User: The target is a PqqD family protein from Nocardioides.

Target sequence: MTALARRTSVLHVGDAARVVLLDLDDAAHPPRILTGPAAEIWAAVDGRRSLADVTQEVAEAFGAPVDEVADDVSAFVATLLREGLLQEVA

Starting nanobody, numbered sequentially along the chain like the target: QVQLVESGGGLVQVGGSLRLSCVVSGSFFYLFTIGWYRQAPGKRREMVADIDARGNANYAGSVKGRFTISRDNAKKTSYLQMNNVKPEDTGVYYCRLEVLPSYWGQGTQVTVSS

Computed backbone of the complex, before any changes:
């Protein structure tokens, strides 16, 4: 089972409503601002939750069935992984 | 791929009404904020309205009370109902899906005639 973690080089300031990310390994990139569901997804990643666990947490936060949000959560996590803001851990 | 397609623009008389539609294909519609922006010739693109996944709407002061944003999750569509339109409402209207980075439609022209 693969867990999701924030990369340690990424500073984050904020909460589940709004968080600002700055990747110290990519200092030329402007800070990224996550709001709403993006911030919720970021907040749900704790180094121990799988994609399925994160999806469940987000579904509960929005009062929605898991299957209605799963594709969006999966697609956004994939974006964060591709941007180097998250990493997969064993 | 995420695509946004606006429709419903056209010519409308001052004081009239018009409804714009933005259909989203692909991911992100259910969880992410969708909004409407407009750009008049020679001006910056400005926010008009947005609505989050929970249904909370925000409006620019210039349109509050006249425009209504909504979303239909079954059709993956956002609507902008424009009532009591004014000449300053003329411009190209774009929908935006606020992700990272945001996705934008190609725009639909609204022209308010006197």
């Amino acid at each position: 089972m693969t867990a999701l973690a924030r990369r340690t080089s990424v500073l984050h300031v904020g909460d589940a409503a709004r968080v600002v990310l700055l990747d110290l390994d990519d200092a030329a990139h402007p800070p990224r601002i996550l709001t709403g569901p993006a911030a919720e997804i970021w907040a749900a990643v704790d180094g121990r939750r799988s994609l399925a666990d994160v999806t469940q947490e987000v579904a509960e936060a929005f009062g929605a069935p898991v299957d209605e949000v799963a594709d969006d959560v999966s697609a956004f996590v994939a974006t964060l992984l591709r941007e180097g803001l998250l990493q997969e851990v064993a | 791929q995420v695509q946004l397609v606006e429709s419903g623009g056209g010519l409308v008389q001052v004081g009239g009404s018009l409804r714009l539609s933005c259909v989203v294909s692909g991911s992100f519609f259910y969880l992410f904020t969708i909004g409407w922006y407009r750009q008049a010739p020679g001006k910056r693109r400005e926010m008009v309205a947005d609505i989050d996944a929970r249904g909370n709407a925000n409006y620019a002061g210039s349109v509050k009370g006249r425009f209504t944003i909504s979303r239909d999750n079954a059709k993956k569509t956002s609507y902008l109902q424009m009532n009591n339109v004014k000449p300053e409402d003329t411009g190209v209207y774009y929908c935006r899906l606020e992700v990272l980075p945001s996705y934008w439609g190609q725009g639909t022209q609204v022209t308010v005639s006197s």

Expert: All structures and outcomes here are computed predictions, with no binding measured.

User: What does F28N/L31R/R54V do? In the binder's CDR1, Phe28 packs against the target's Ala75 and Phe76, Leu31 meets its Pro37, Val69 and Asp72, and both backbones hydrogen-bond to Asp72. In CDR2, Arg54 reaches the target's Phe62 and Ala61 backbone.

Expert: The variant ranks far worse than the starting baseline, with no reliable placement on the target. Putting polar groups on a largely nonpolar surface may be costly, but the three mutations cannot be separated.

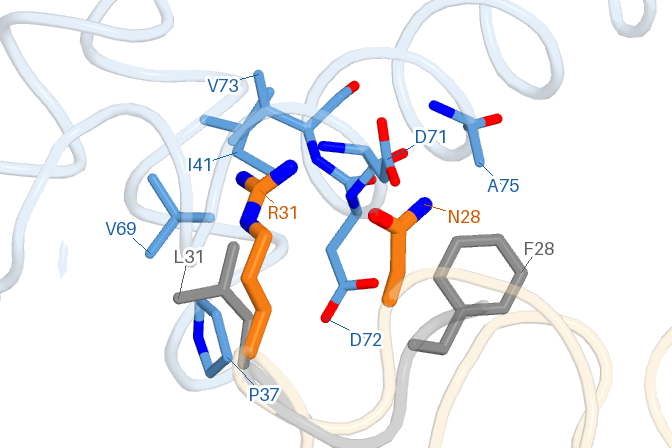
L31R and F28N overlaid on the baseline pose near the target's Pro37, Val69, Asp72 and Ala75, with old side chains gray, new ones orange and target residues blue. In every panel, a dashed line is a polar contact in that particular model; some don't hold up in repeat predictions, and the text doesn't count them.

User: And V99T? The binder's Val99, in CDR3, rests against the target's Phe76.

Expert: It ranks worse. Thr99 makes no consistent contact, though the binder's Phe28 adds packing against the target's Asp72. Threonine resembles valine in shape, so its hydroxyl is probably the drawback beside a nonpolar ring.

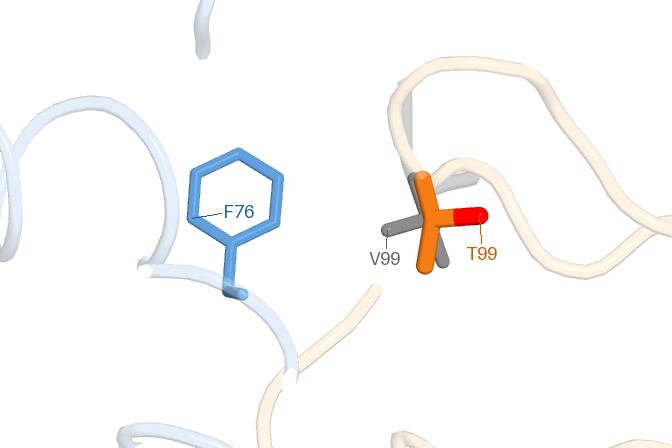
V99T beside the target's Phe76.

User: What about S27G/F29G/Y30F in CDR1? Ser27 grazes the target's Asp71, Asp72 and Ala75, and Phe29 brushes Asp72. Tyr30 packs on Asp72 and bonds to it through the backbone.

Expert: This ranks far worse, and the complex becomes uncertain. Two glycines could loosen the loop, although the lost tyrosine hydroxyl may also matter.

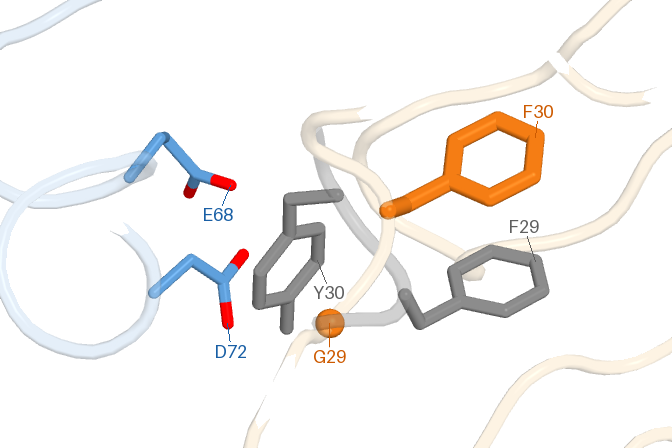
Y30F and F29G near the target's Glu68 and Asp72.

User: How does L31Y fare, replacing the leucine that touches the target's Pro37, Val69 and Asp72?

Expert: Far worse than the baseline, with no dependable binding pose predicted. A rigid ring with a polar tip probably fits poorly in the space leucine occupies.

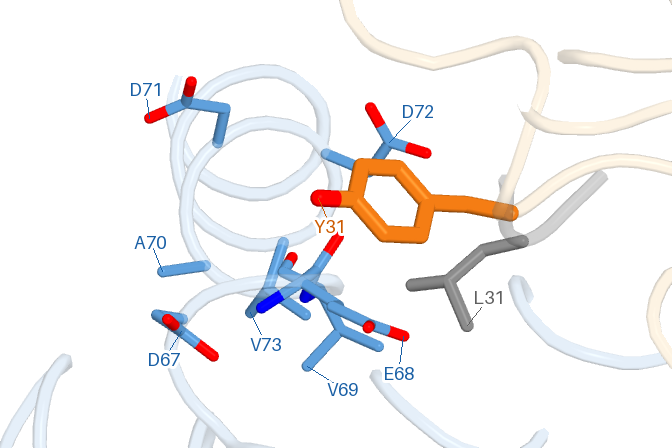
L31Y overlaid on the baseline pose near the target's Val69, Asp72 and Val73.

User: Take L31H/R54I/L100M. It changes that same leucine, the arginine at the target's Ala61 and Phe62, and CDR3's Leu100, which contacts the target's Arg32 and Phe76.

Expert: The ranking is far worse, and the binder's position is unresolved. Histidine may share tyrosine's difficulty at position 31, but either other mutation could contribute.

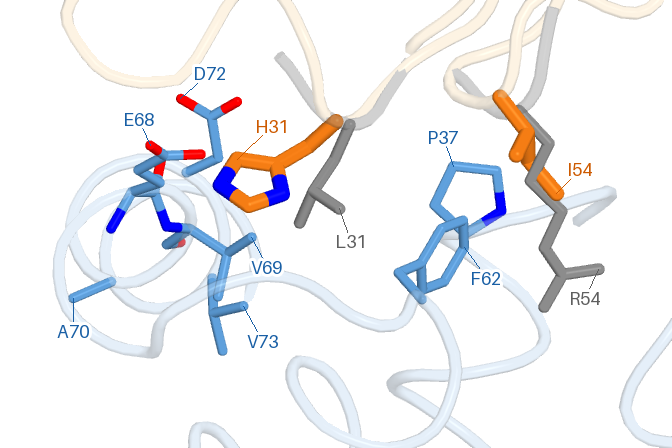
L31H and R54I overlaid on the baseline pose near the target's Pro37, Phe62, Val69 and Asp72.

User: What happens with P101Y? Pro101 in CDR3 has no regular contact with the target.

Expert: The variant ranks better and becomes the baseline. Tyr101 packs against the target's Glu83 and hydrogen-bonds to it, while the binder's Leu100 trades the target's Phe76 for Thr79. The gain likely comes from a longer side chain reaching a previously unused acidic partner.

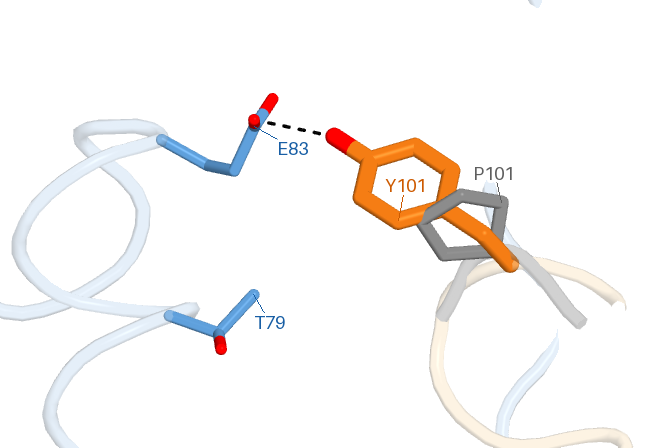
P101Y with the target's Thr79 and Glu83.

User: And F32Y? The binder's Phe32, in CDR1, lies against the target's Pro37, Ala38 and Phe76.

Expert: That ranks far worse, leaving no trustworthy pose. The only addition is a hydroxyl, which may be buried in this nonpolar site without a hydrogen-bond partner.

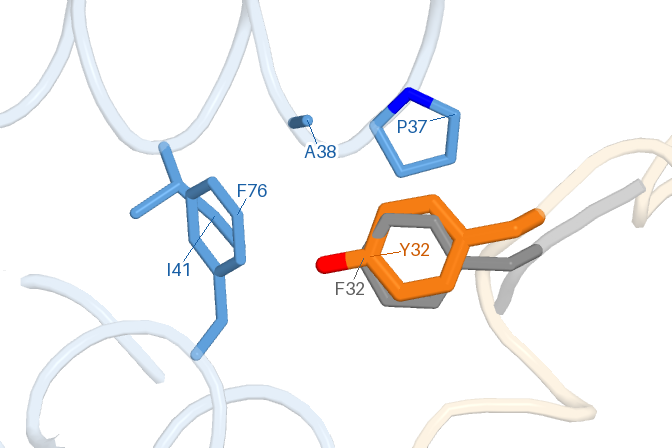
F32Y among the target's Pro37, Ala38, Ile41 and Phe76.

User: What about F28H/F32L/V99L? All three original side chains touch the target's Phe76.

Expert: Together they rank far worse, and the docking is uncertain. Reshaping three neighbors of one ring plausibly disrupts its packing, though no single mutation can be blamed.

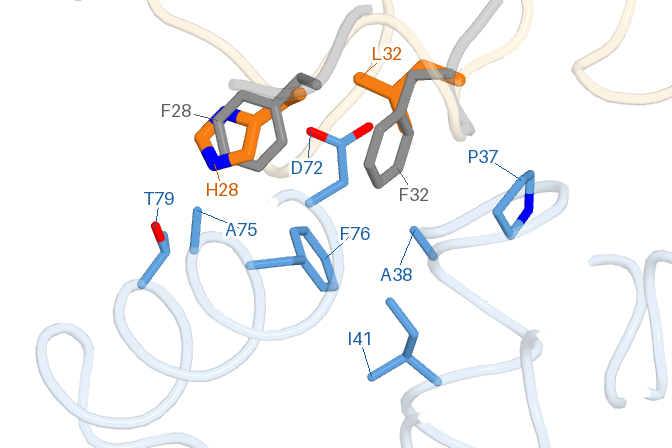
F28H and F32L around the target's Pro37, Ala75 and Phe76.

User: Suppose the mutation is F28Y, at the phenylalanine covering the target's Ala75 and Phe76.

Expert: It ranks about the same, so Phe28 stays. Tyr28 keeps the old contacts, packs on the target's Asp72 and hydrogen-bonds to the backbone of Ala75 and Phe76. Meanwhile, the binder's Phe32 loses Phe76, and its Leu100 moves from Thr79 back to Phe76. These gains and losses may cancel.

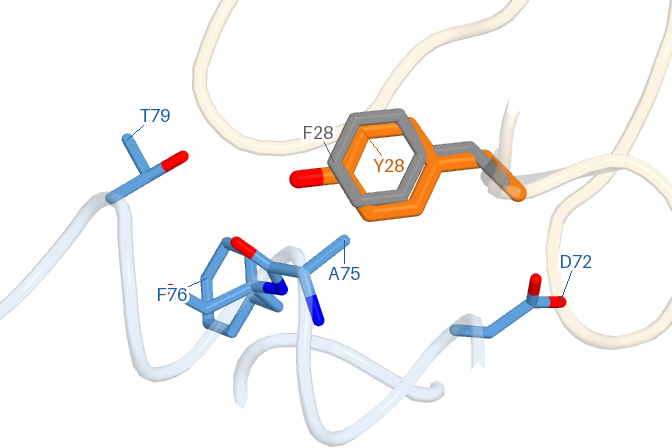
F28Y beside the target's Asp72, Ala75 and Phe76.

User: How about F32W, at the ring touching the target's Pro37, Ala38 and Phe76?

Expert: This one ranks better, and Trp32 joins the baseline. It has the same three partners, so no new contact explains the gain. The broader ring may cover them more fully without presenting tyrosine's hydroxyl.

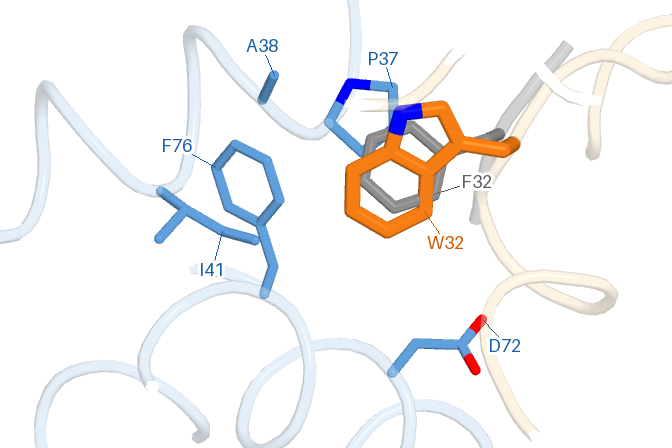
F32W with the target's Pro37, Ala38, Ile41 and Phe76.

User: What does S27P/L31M/T33P do to CDR1? In this baseline, Ser27 hydrogen-bonds to the target's Asp71, Leu31 touches its Pro37, Phe62, Val69 and Asp72, and Thr33 has no stable contact.

Expert: The variant ranks better, and all three mutations carry forward. Pro27 exchanges the hydrogen bond for packing on the target's Ala75, Met31 adds Val73 to leucine's partners, and Pro33 stays off the interface. The binder's Ala53 also meets the target's Phe62. Flexible methionine may reach deeper while the prolines steady the loop, but their separate effects are unknown.

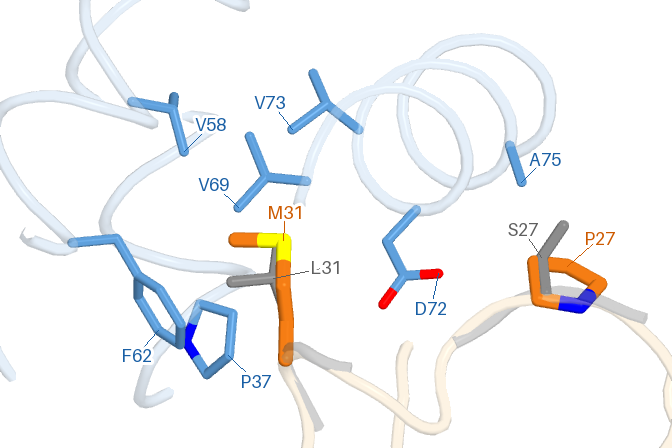
L31M and S27P near the target's Pro37, Phe62, Val69, Val73 and Ala75.

User: And L100Q? Leu100 now packs against the target's Arg32, Thr79 and Glu83.

Expert: It ranks worse than the baseline. Gln100 only skims the target's Arg32, Leu34 and Phe76. Despite the charged neighbors, this spot seems to favor nonpolar packing, presumably against the carbon portions of their side chains.

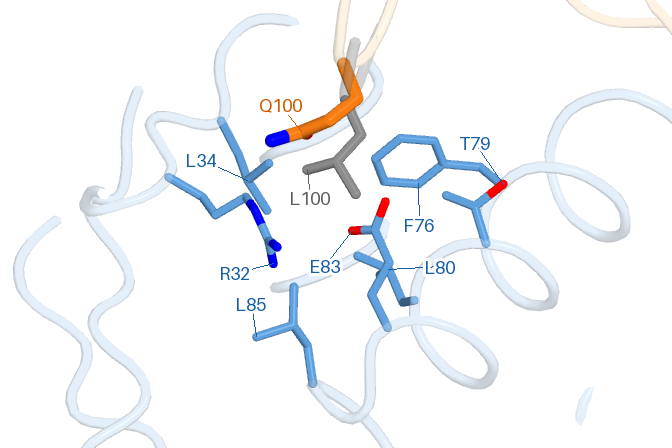
L100Q near the target's Arg32, Leu34, Phe76, Thr79 and Glu83.

User: What about V99A, shortening the valine beside the target's Phe76?

Expert: The ranking is essentially unchanged, and Val99 is retained. Ala99 still touches Phe76, and the binder's Leu100 picks up the target's Phe76 and Leu80. Given the threonine result, staying nonpolar appears to matter more here than keeping valine's bulk.

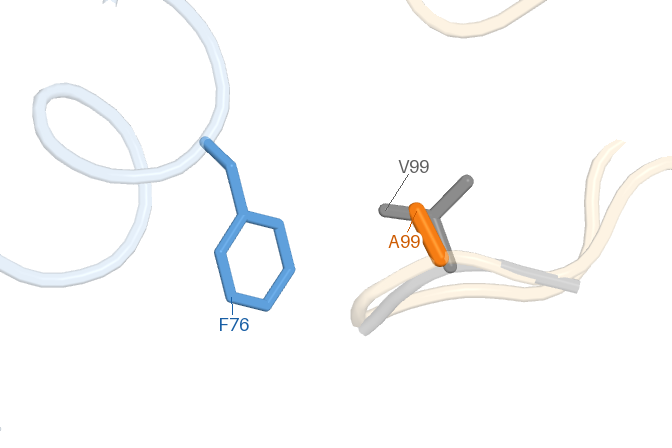
V99A next to the target's Phe76.

User: Consider Y30R/M31L/W32F. Tyr30 bonds to the target's Asp72 through its backbone, Met31 reaches Val69 and Val73 among others, and Trp32 covers Pro37, Ala38 and Phe76.

Expert: It ranks about level, so the baseline stands. Arg30 keeps the backbone bond and forms a salt bridge with the target's Glu68. Leu31 lacks the two valine contacts, Phe32 keeps tryptophan's partners, and the binder's Arg54 bonds to the target's Ala61 backbone. The salt bridge may offset reduced packing, though arginine is not tested alone.

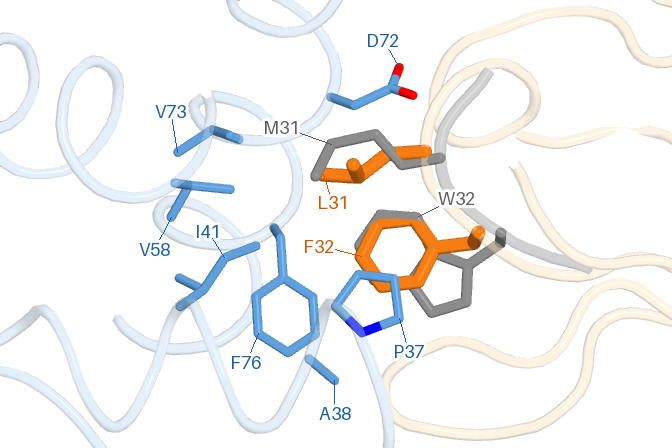
M31L and W32F near the target's Pro37, Ala38, Val73 and Phe76.

User: How does F28V compare? Phe28 still packs on the target's Ala75 and Phe76, with a backbone bond to Asp72.

Expert: It ranks far worse. Val28 makes only glancing contact with Asp72 and Ala75, and the binder's Phe29 takes up a backbone bond to Asp72. The binder's Tyr30 and Trp32 gain the target's Glu68 and Ile41, respectively. Since tyrosine is tolerated at 28, valine is probably too short to replace a ring reaching Phe76.

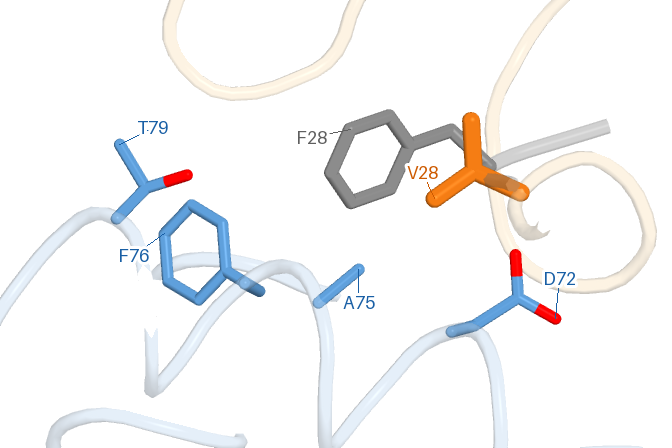
F28V beside the target's Asp72, Ala75 and Phe76.

User: And P27G/F28P/R54P? Pro27 touches the target's Ala75, Phe28 its Asp72, Ala75 and Phe76, and Arg54 packs on its Phe62 and bonds to that residue's backbone.

Expert: The combination ranks far worse. Gly27 and Pro54 have no lasting contacts, Pro28 packs only on Asp72, and the binder's Met31 loses the target's Val73. The binder's Phe29 now bonds to Asp72, and its Tyr30 reaches Phe62 and Glu68. Proline at 28 lacks both an aromatic ring and a backbone NH, a plausible cause alongside the other losses.

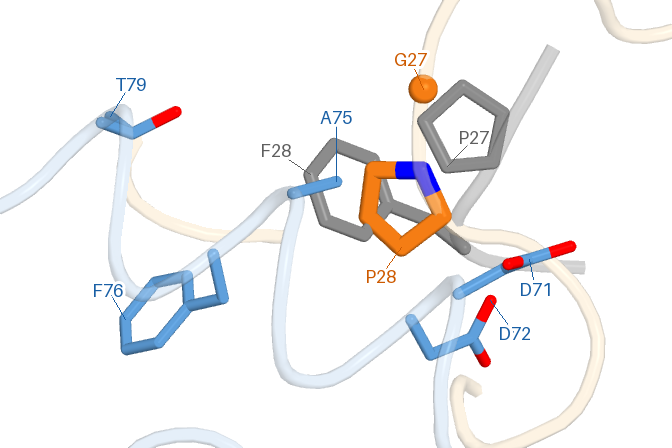
F28P and P27G near the target's Asp71, Asp72, Ala75 and Phe76.

User: What about P27E, at the proline resting on the target's Ala75?

Expert: The variant ranks far worse. Glu27 still touches Ala75, but the backbone bond to the target's Asp72 passes from the binder's Phe28 to Phe29. The binder's Leu100 loses Thr79, while its Trp32 gains Ile41. Repulsion from the target's Asp71 and Asp72 may shift the loop, perhaps helped by losing proline's rigidity.

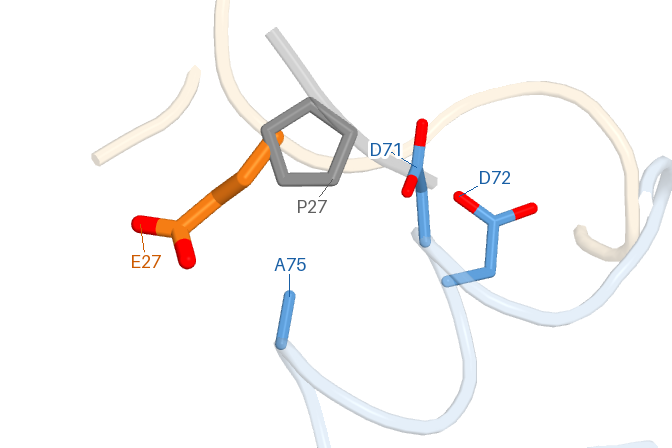
P27E near the target's Asp71, Asp72 and Ala75.

User: What does W32L do, at the tryptophan against the target's Pro37, Ala38 and Phe76?

Expert: It ranks far worse, and no convincing pose emerges. Leucine is nonpolar but probably lacks the broad, flat face that phenylalanine and tryptophan offer here.

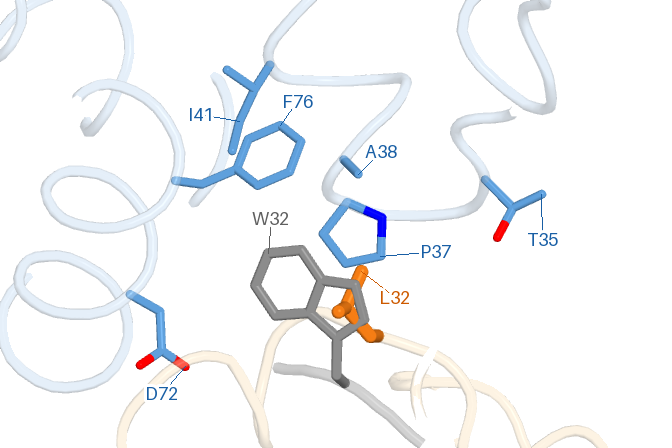
W32L among the target's Pro37, Ala38, Ile41 and Phe76.

User: Which design ranks highest overall?

Expert: The one carrying S27P/L31M/F32W/T33P/P101Y. It ranks far better than the start and has a confidently predicted interface.

Its sequence: QVQLVESGGGLVQVGGSLRLSCVVSGPFFYMWPIGWYRQAPGKRREMVADIDARGNANYAGSVKGRFTISRDNAKKTSYLQMNNVKPEDTGVYYCRLEVLYSYWGQGTQVTVSS

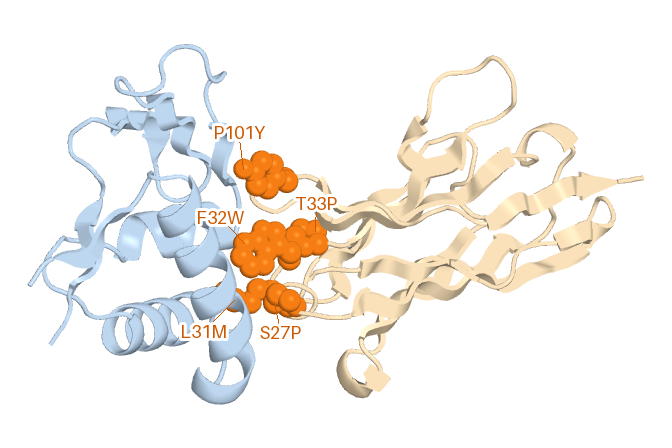
The whole final complex, with the target pale blue, the binder pale orange and side chains that differ from the start as orange spheres.

User: What does this target want from a binder?

Expert: The predictions favor a CDR1 that covers the nonpolar patch around the target's Pro37, Val69 and Phe76, with backbone hydrogen bonds from binder positions 28, 30 and 31 to the target's Asp72. Binder position 28 suits phenylalanine or tyrosine, 31 methionine or leucine, and 32 tryptophan ahead of phenylalanine. Prolines at 27 and 33 belong to the best design, though their individual value is unresolved, as is that of CDR2's Arg54 against the target's Phe62.

In CDR3, the predictions favor a small nonpolar side chain at 99, leucine at 100, and tyrosine at 101 to reach the target's Glu83. They disfavor glutamate at 27, valine at 28, tyrosine at 31, tyrosine or leucine at 32, and polar replacements such as threonine at 99 or glutamine at 100.